A single valine, set on a strand among many lysines and arginines, stood out at this site on tRNA (pseudouridine(54)-N(1))-methyltransferase from Thermoprotei. All structures here were modelled, so every effect on binding is a prediction and not a measurement.

Target sequence: MRYIVLVVDNIGFFIDRTSVLSRCVSAAIFLSHNLRGDVIFRIFVRDGEYLITFKPTSLRNVRADEQSMGGILKKAYKAMARSIVKTKKIHHGVVLARKSFIAALKRPPETLLLYEASNGKDLRNIKLSGKYNNILYVLSSNLKYTSFEVEYFISHDFIPISVSVSPVSIDARIVLFNNEMDRRGI

Starting binder: NREKARLEMYVEYEDDPFTEEMSQALLRLIDFGSQKAKPYLEDAAENEDYENKELKKRAKEFVAKN

Structure prediction before any mutation:
Amino acid sequence: MRYIVLVVDNIGFFIDRTSVLSRCVSAAIFLSHNLRGDVIFRIFVRDGEYLITFKPTSLRNVRADEQSMGGILKKAYKAMARSIVKTKKIHHGVVLARKSFIAALKRPPETLLLYEASNGKDLRNIKLSGKYNNILYVLSSNLKYTSFEVEYFISHDFIPISVSVSPVSIDARIVLFNNEMDRRGI
Amino acid sequence: NREKARLEMYVEYEDDPFTEEMSQALLRLIDFGSQKAKPYLEDAAENEDYENKELKKRAKEFVAKN
Repeated sequence: MRYIVLVVDNIGFFIDRTSVLSRCVSAAIFLSHNLRGDVIFRIFVRDGEYLITFKPTSLRNVRADEQSMGGILKKAYKAMARSIVKTKKIHHGVVLARKSFIAALKRPPETLLLYEASNGKDLRNIKLSGKYNNILYVLSSNLKYTSFEVEYFISHDFIPISVSVSPVSIDARIVLFNNEMDRRGI
Repeated sequence: NREKARLEMYVEYEDDPFTEEMSQALLRLIDFGSQKAKPYLEDAAENEDYENKELKKRAKEFVAKN
């Protein structure tokens, strides 16, 4: 399993950057015209501590285009704007919950832990052990993290990585991550 | 009991609780008297997004007793 976690500052990202988020969802969970059944995509919202989860194996009536996904993201925005507390079904396979940062990074045992960092090691040059059955890849919208988040990464042995030496958008980083995992047969 | 432990792990790591598979797992955990399932049953008791009506009924009963 691949767990891809995008960290954003606040719910405004869902309205002001809807196209970016739509492309992130597509980059994470679509491959051509099909869904990636082995990927979970999570969006963690720092302000308010919201988690929006996309589970491809549960998704129904969803196309890989920005317009289809834009409606789902706007629905999630509206629910967060109402400050909901209970876990909510936004769409088949799309769940909104109130979760801490630590809870948003929940993973099974034997998960390789990676985060995208400006000074991270090139992922293409990292030798990935075959002992891991799962990968957790975390990236923030601006590649910046709070001191709490950095302390969490260090204390849990997250490996700082980079998928590109060039400045590219976060949706492109997700594409490059998935492409490298595909090339390795992970 | 290995089946209880398997279902408790499934429920803990599942990212989409609004499936029939999750509802059946929670019903089985009620039968086992699982305390680890309690937070999930508390949510199911009051959450209209769970479509399984038997789960909602039995979750309410479980929460009231535990």

The binder, a 66-residue miniprotein, met the target mainly through two loops. Residues 14 to 18 lay against target I40, R42, T53, K55, S58 and V95 and reached as far as T87 to K89, a stretch that binder N47, D49 and E51 also touched. The end of helix 1 rested by target K106 to P108.

Round 1 made the substitution D16->F in the first loop, where the aspartate hydrogen-bonded to target S58 and lay against K55 and V95. The variant was predicted to bind more weakly than the start. The ring touched target T53, F54, K55, G93 and V95, but the bond to S58 was gone, and binder E14, D15 and D49 each lost some packing. A broader nonpolar contact apparently could not replace a small acid on this basic surface.

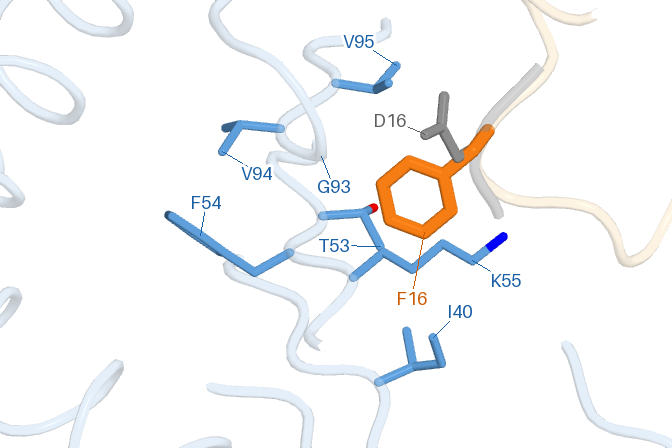
D16->F beside target T53, F54, K55 and V95, with the old side chain gray, the new one orange and target residues blue. Dashes in these pictures mark polar contacts in a single prediction; the text follows the consensus of the predictions, so the two can differ.

Round 2 paired D15->V with D49->W. D15 formed a salt bridge with target R42 and packed against I40 and T53, while D49 touched target K89 and hydrogen-bonded to its backbone. Predicted affinity was far lower, and the binder could not be placed reliably. Losing two acids near basic residues was a plausible cause, though the blame could not be divided.

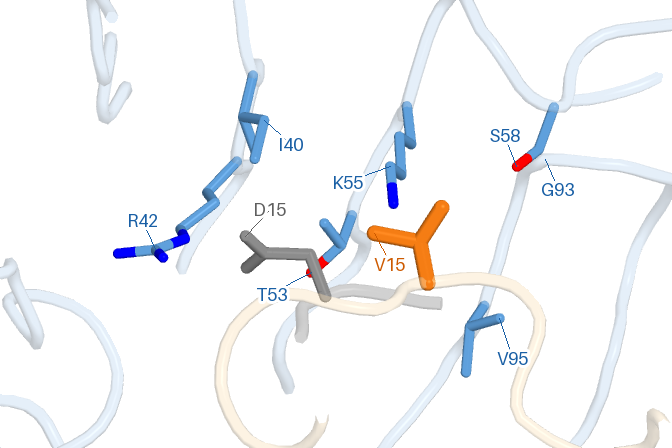
D15->V with target I40, R42 and T53.

In round 3, F18->V shrank a loop residue that nestled against target T87, K88, K89 and V95. This was a much poorer predicted binder, with no dependable bound structure. Valine was probably too short to span the target's V95 and the hydrocarbon stems of its lysines.

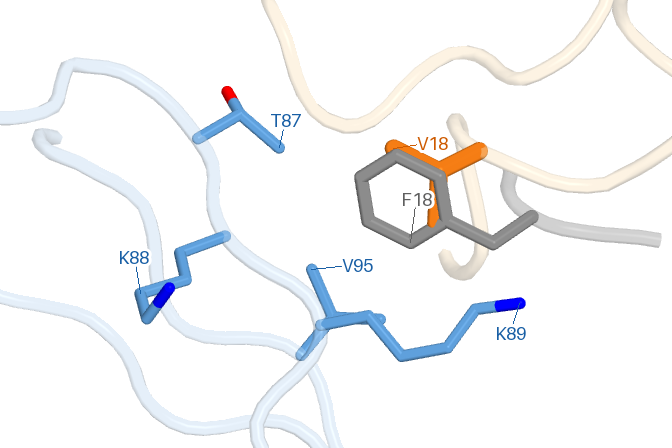
F18->V with target T87, K88, K89 and V95.

Round 4 combined E46->A and N47->Q in the second loop. E46 only grazed target K86, and N47 hydrogen-bonded to the backbone of target T87. Predicted affinity fell, and the binding mode became uncertain. Glutamine's extra carbon may have misplaced the amide, but the lost charge at 46 could also have mattered.

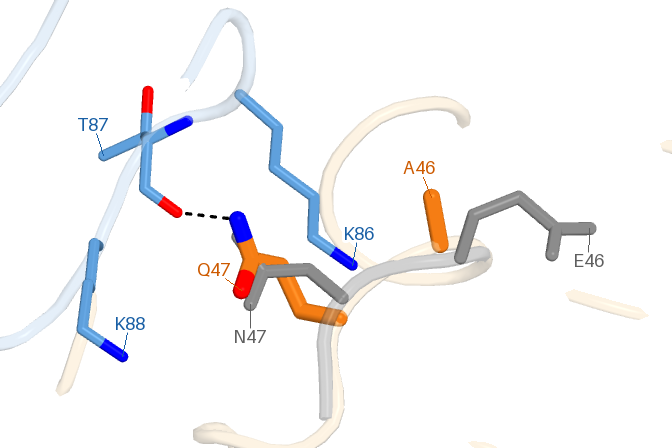
E46->A and N47->Q near target K86, T87 and K88.

Round 5 introduced E14->K and F18->Y. E14 lay along target K55 and formed a salt bridge with it, and F18 filled the patch at target T87 to K89 and V95. The pair was predicted to bind far more weakly, and no trustworthy complex emerged. A lysine facing K55 would be repelled, and a hydroxyl might have crowded the ring's seat, but neither effect was isolated.

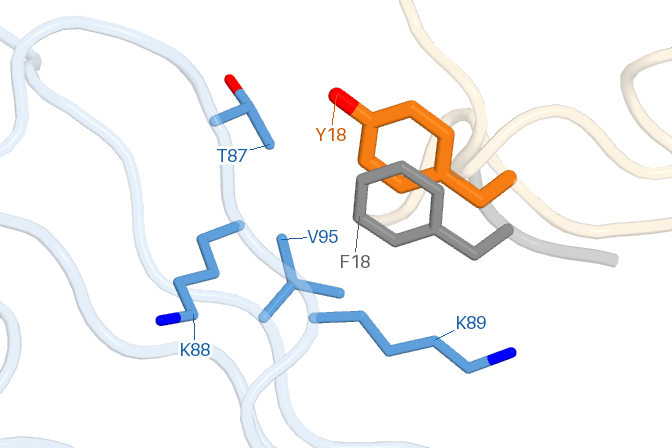
F18->Y with target T87, K88, K89 and V95.

Round 6 tested E12->Y in helix 1, where the glutamate's backbone hydrogen-bonded to target K106. Predicted affinity was higher, and this variant replaced the start as the incumbent. Y12 kept the same bond, as a main-chain contact allows, while binder E14 lost its packing on target K55 but retained the salt bridge. No new contact accounted for the gain.

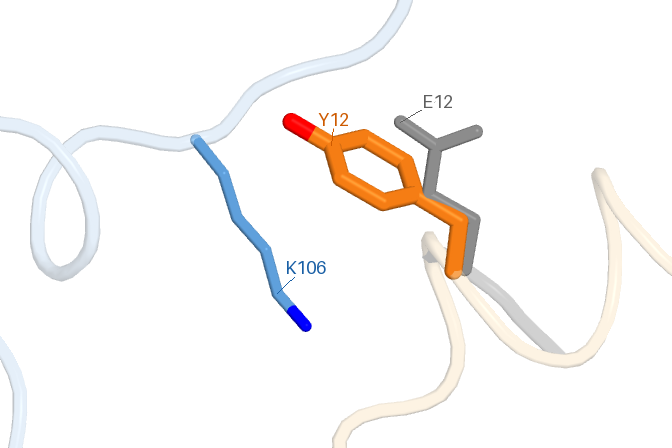
E12->Y beside target K106.

Round 7 made R28->K in helix 2, at a position without lasting contact with the target. Predicted affinity was essentially unchanged, so the incumbent stayed. K28 also remained clear of the target, although binder E46 now leaned on target K86. Exchanging one positive side chain for another away from the interface seemed to matter little.

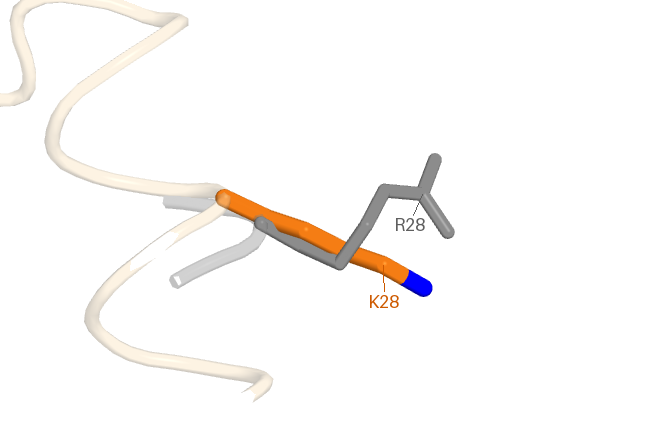
R28->K, with no target residue close enough to show.

Round 8 tried E14->Y. In the incumbent, the glutamate held its salt bridge to target K55 and a backbone hydrogen bond to target K106. The variant was a far poorer predicted binder. Tyrosine kept the backbone bond and even hydrogen-bonded to K55, which suggested that the negative charge itself was important, and that a neutral polar partner was not enough.

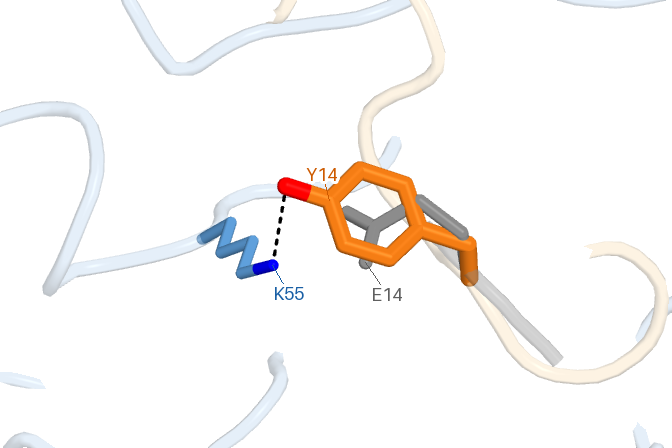
E14->Y beside target K55.

Round 9 applied E14->K and D15->Q to the neighbouring acids that paired with target K55 and R42, respectively. Predicted affinity dropped steeply, and the model gave no convincing placement. One charge had been reversed and the other neutralized, so neither salt bridge could form. That fitted the earlier results at both positions, although D15 had not been changed alone.

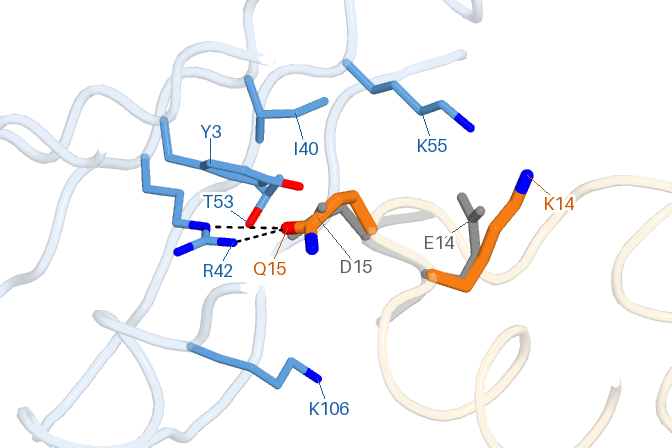
E14->K and D15->Q among target I40, R42, T53, K55 and K106.

In round 10, T19->Q lengthened a loop residue that merely brushed target S58. The design was predicted to bind much more weakly, and its position on the target was unresolved. So faint a contact did not explain the loss. The short, branched threonine may have helped to shape the loop next to binder F18.

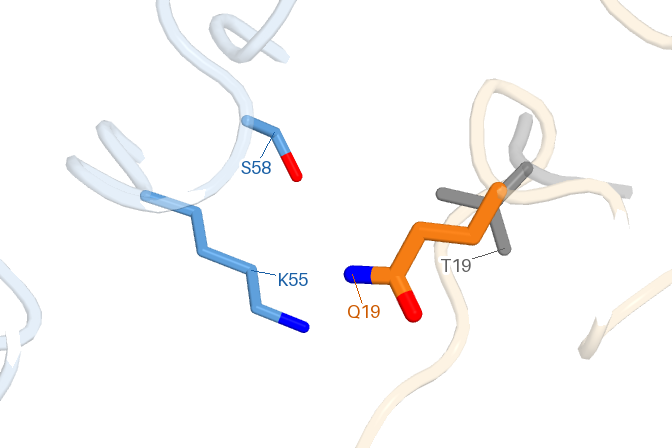
T19->Q near target K55 and S58, with the variant laid onto the earlier design's pose.

Round 11 made R2->K near the start of helix 1, where the arginine had no persistent target contact. This version was predicted to bind more tightly and became the incumbent, carrying Y12 with it. K2 made no steady contact either. Elsewhere, binder D43 gained a hydrogen bond to target T87, and binder E51 lost its salt bridge to target K89. Any effect was presumably indirect.

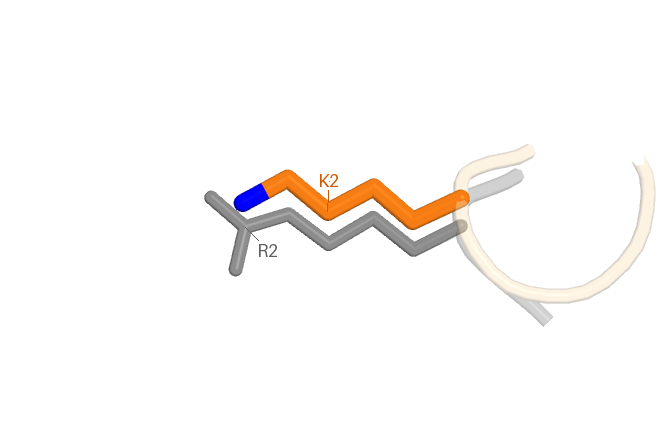
R2->K, with no target residue near enough to draw.

Round 12 placed A5->E in the same helix, again at a residue that did not engage the target. Predicted affinity was lower than the incumbent's. The glutamate found no partner on the target, and the contacts offered no explanation. Adding negative charge was evidently not helpful everywhere, even against a basic site.

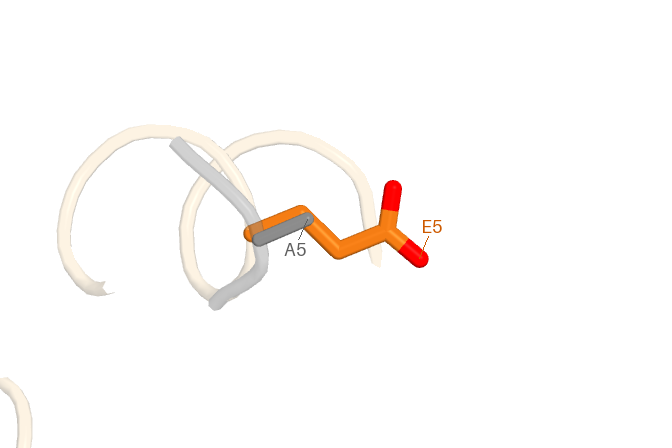
A5->E, with no target residue in drawing range.

Round 13 joined M22->F in helix 2 with E42->N in helix 3. M22 had no steady target contact, and binder E42 hydrogen-bonded through its backbone to target K86. The result was a better predicted binder, and both substitutions passed into the new incumbent. F22 stayed off the target and N42 kept the backbone bond. Binder A45 added a backbone bond to target K86, and binder D49 came to rest against target K88. Helix 3 and its following loop may have settled more snugly, but neither substitution could be credited alone.

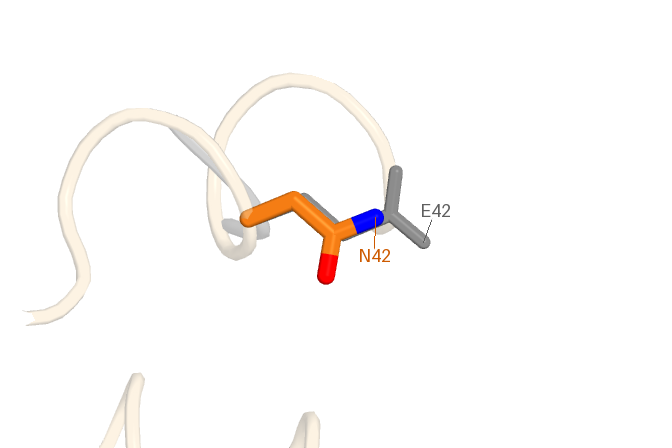
E42->N, with no target residue close enough to appear.

Round 14 returned to the first loop with D16->S, replacing the aspartate that hydrogen-bonded to target S58 and touched V95. The variant was predicted to bind more weakly. Serine lost both contacts and only lay against target K55, while binder Y13 gained a bond to the backbone of target R107. Since both a larger and a smaller neutral residue had fared worse, aspartate's charge and its reach to S58 were the likely assets.

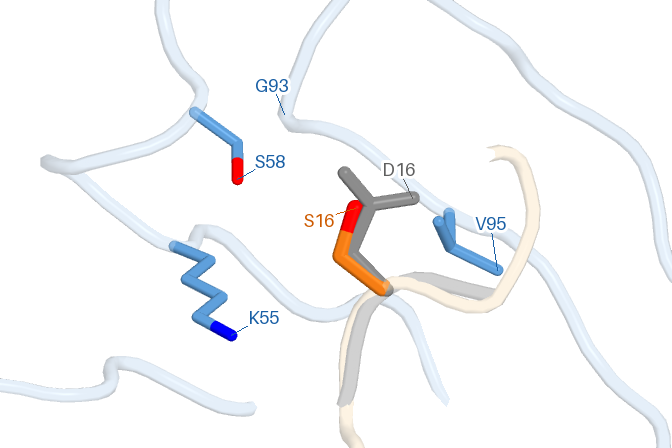
D16->S with target K55, S58, G93 and V95.

Round 15 put D43->P into helix 3. The aspartate packed against target T87 and hydrogen-bonded to both its side chain and its backbone. Predicted affinity went down. Proline made no lasting contact, and the backbone bonds from binder N42 and A45 to target K86 disappeared, as did the contact of binder D49 with target K88. Extra packing by binder Y13 and E14 did not compensate. D43 appeared to anchor this whole segment.

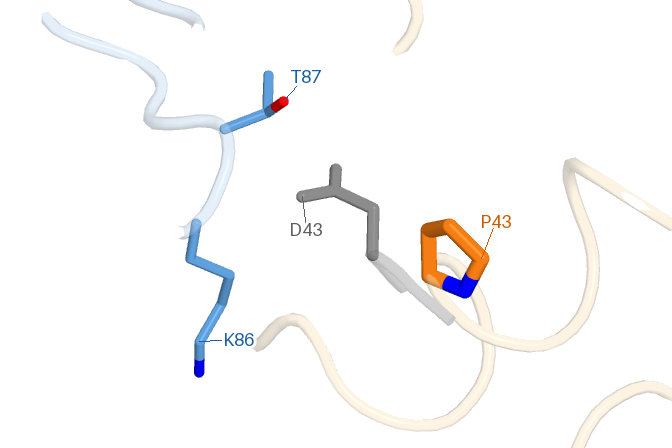
D43->P near target K86 and T87.

Round 16 tried D43->T, exchanging the same partner of target T87 for a shorter, neutral side chain. This was a much poorer predicted binder than the incumbent. Threonine also failed to engage, and the same three neighbouring contacts were lost, although binder Y13 packed against target K106 and binder E51 regained its salt bridge to target K89. The shared pattern pointed to the missing carboxylate more than to any helix distortion peculiar to proline.

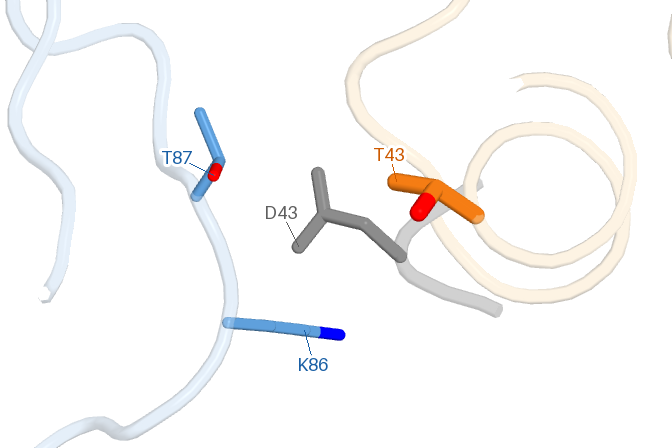
D43->T near target K86 and T87.

The best design overall was the incumbent from round 13, carrying R2->K, E12->Y, M22->F and E42->N. It was predicted to bind far more tightly than the start, with a confidently modelled interface.

Final binder: NKEKARLEMYVYYEDDPFTEEFSQALLRLIDFGSQKAKPYLNDAAENEDYENKELKKRAKEFVAKN

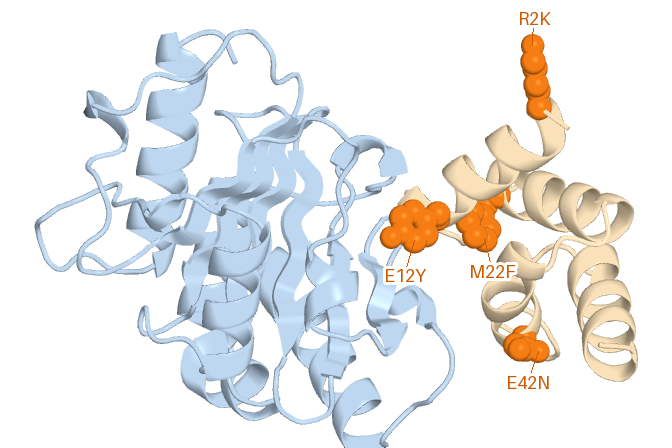
The final complex, with the target pale blue, the binder pale orange and the side chains that differ from the start as orange spheres.

Against this target, the predictions favored a loop of three acids followed by two nonpolar residues. Binder E14 paired with target K55, D15 with target R42, and D16 with target S58. P17 covered target V95, and the large ring of F18 spanned that valine and target T87 to K89. Binder Y13 added packing against target R107 and P108. A second anchor needed short polar side chains, with binder D43 and N47 hydrogen-bonding to target T87 and D49 to the backbone of target K89, supported by main-chain bonds from binder N42 and A45 to target K86.

The predictions disfavored removing the charge at binder positions 14, 16 or 43, shrinking F18, replacing T19 with glutamine or placing an acid at position 5. Changes to D15, N47 and D49 also fared badly, though only in combination with other substitutions. The predicted gains all came at positions whose side chains made no steady target contact, with the anchoring residues left intact.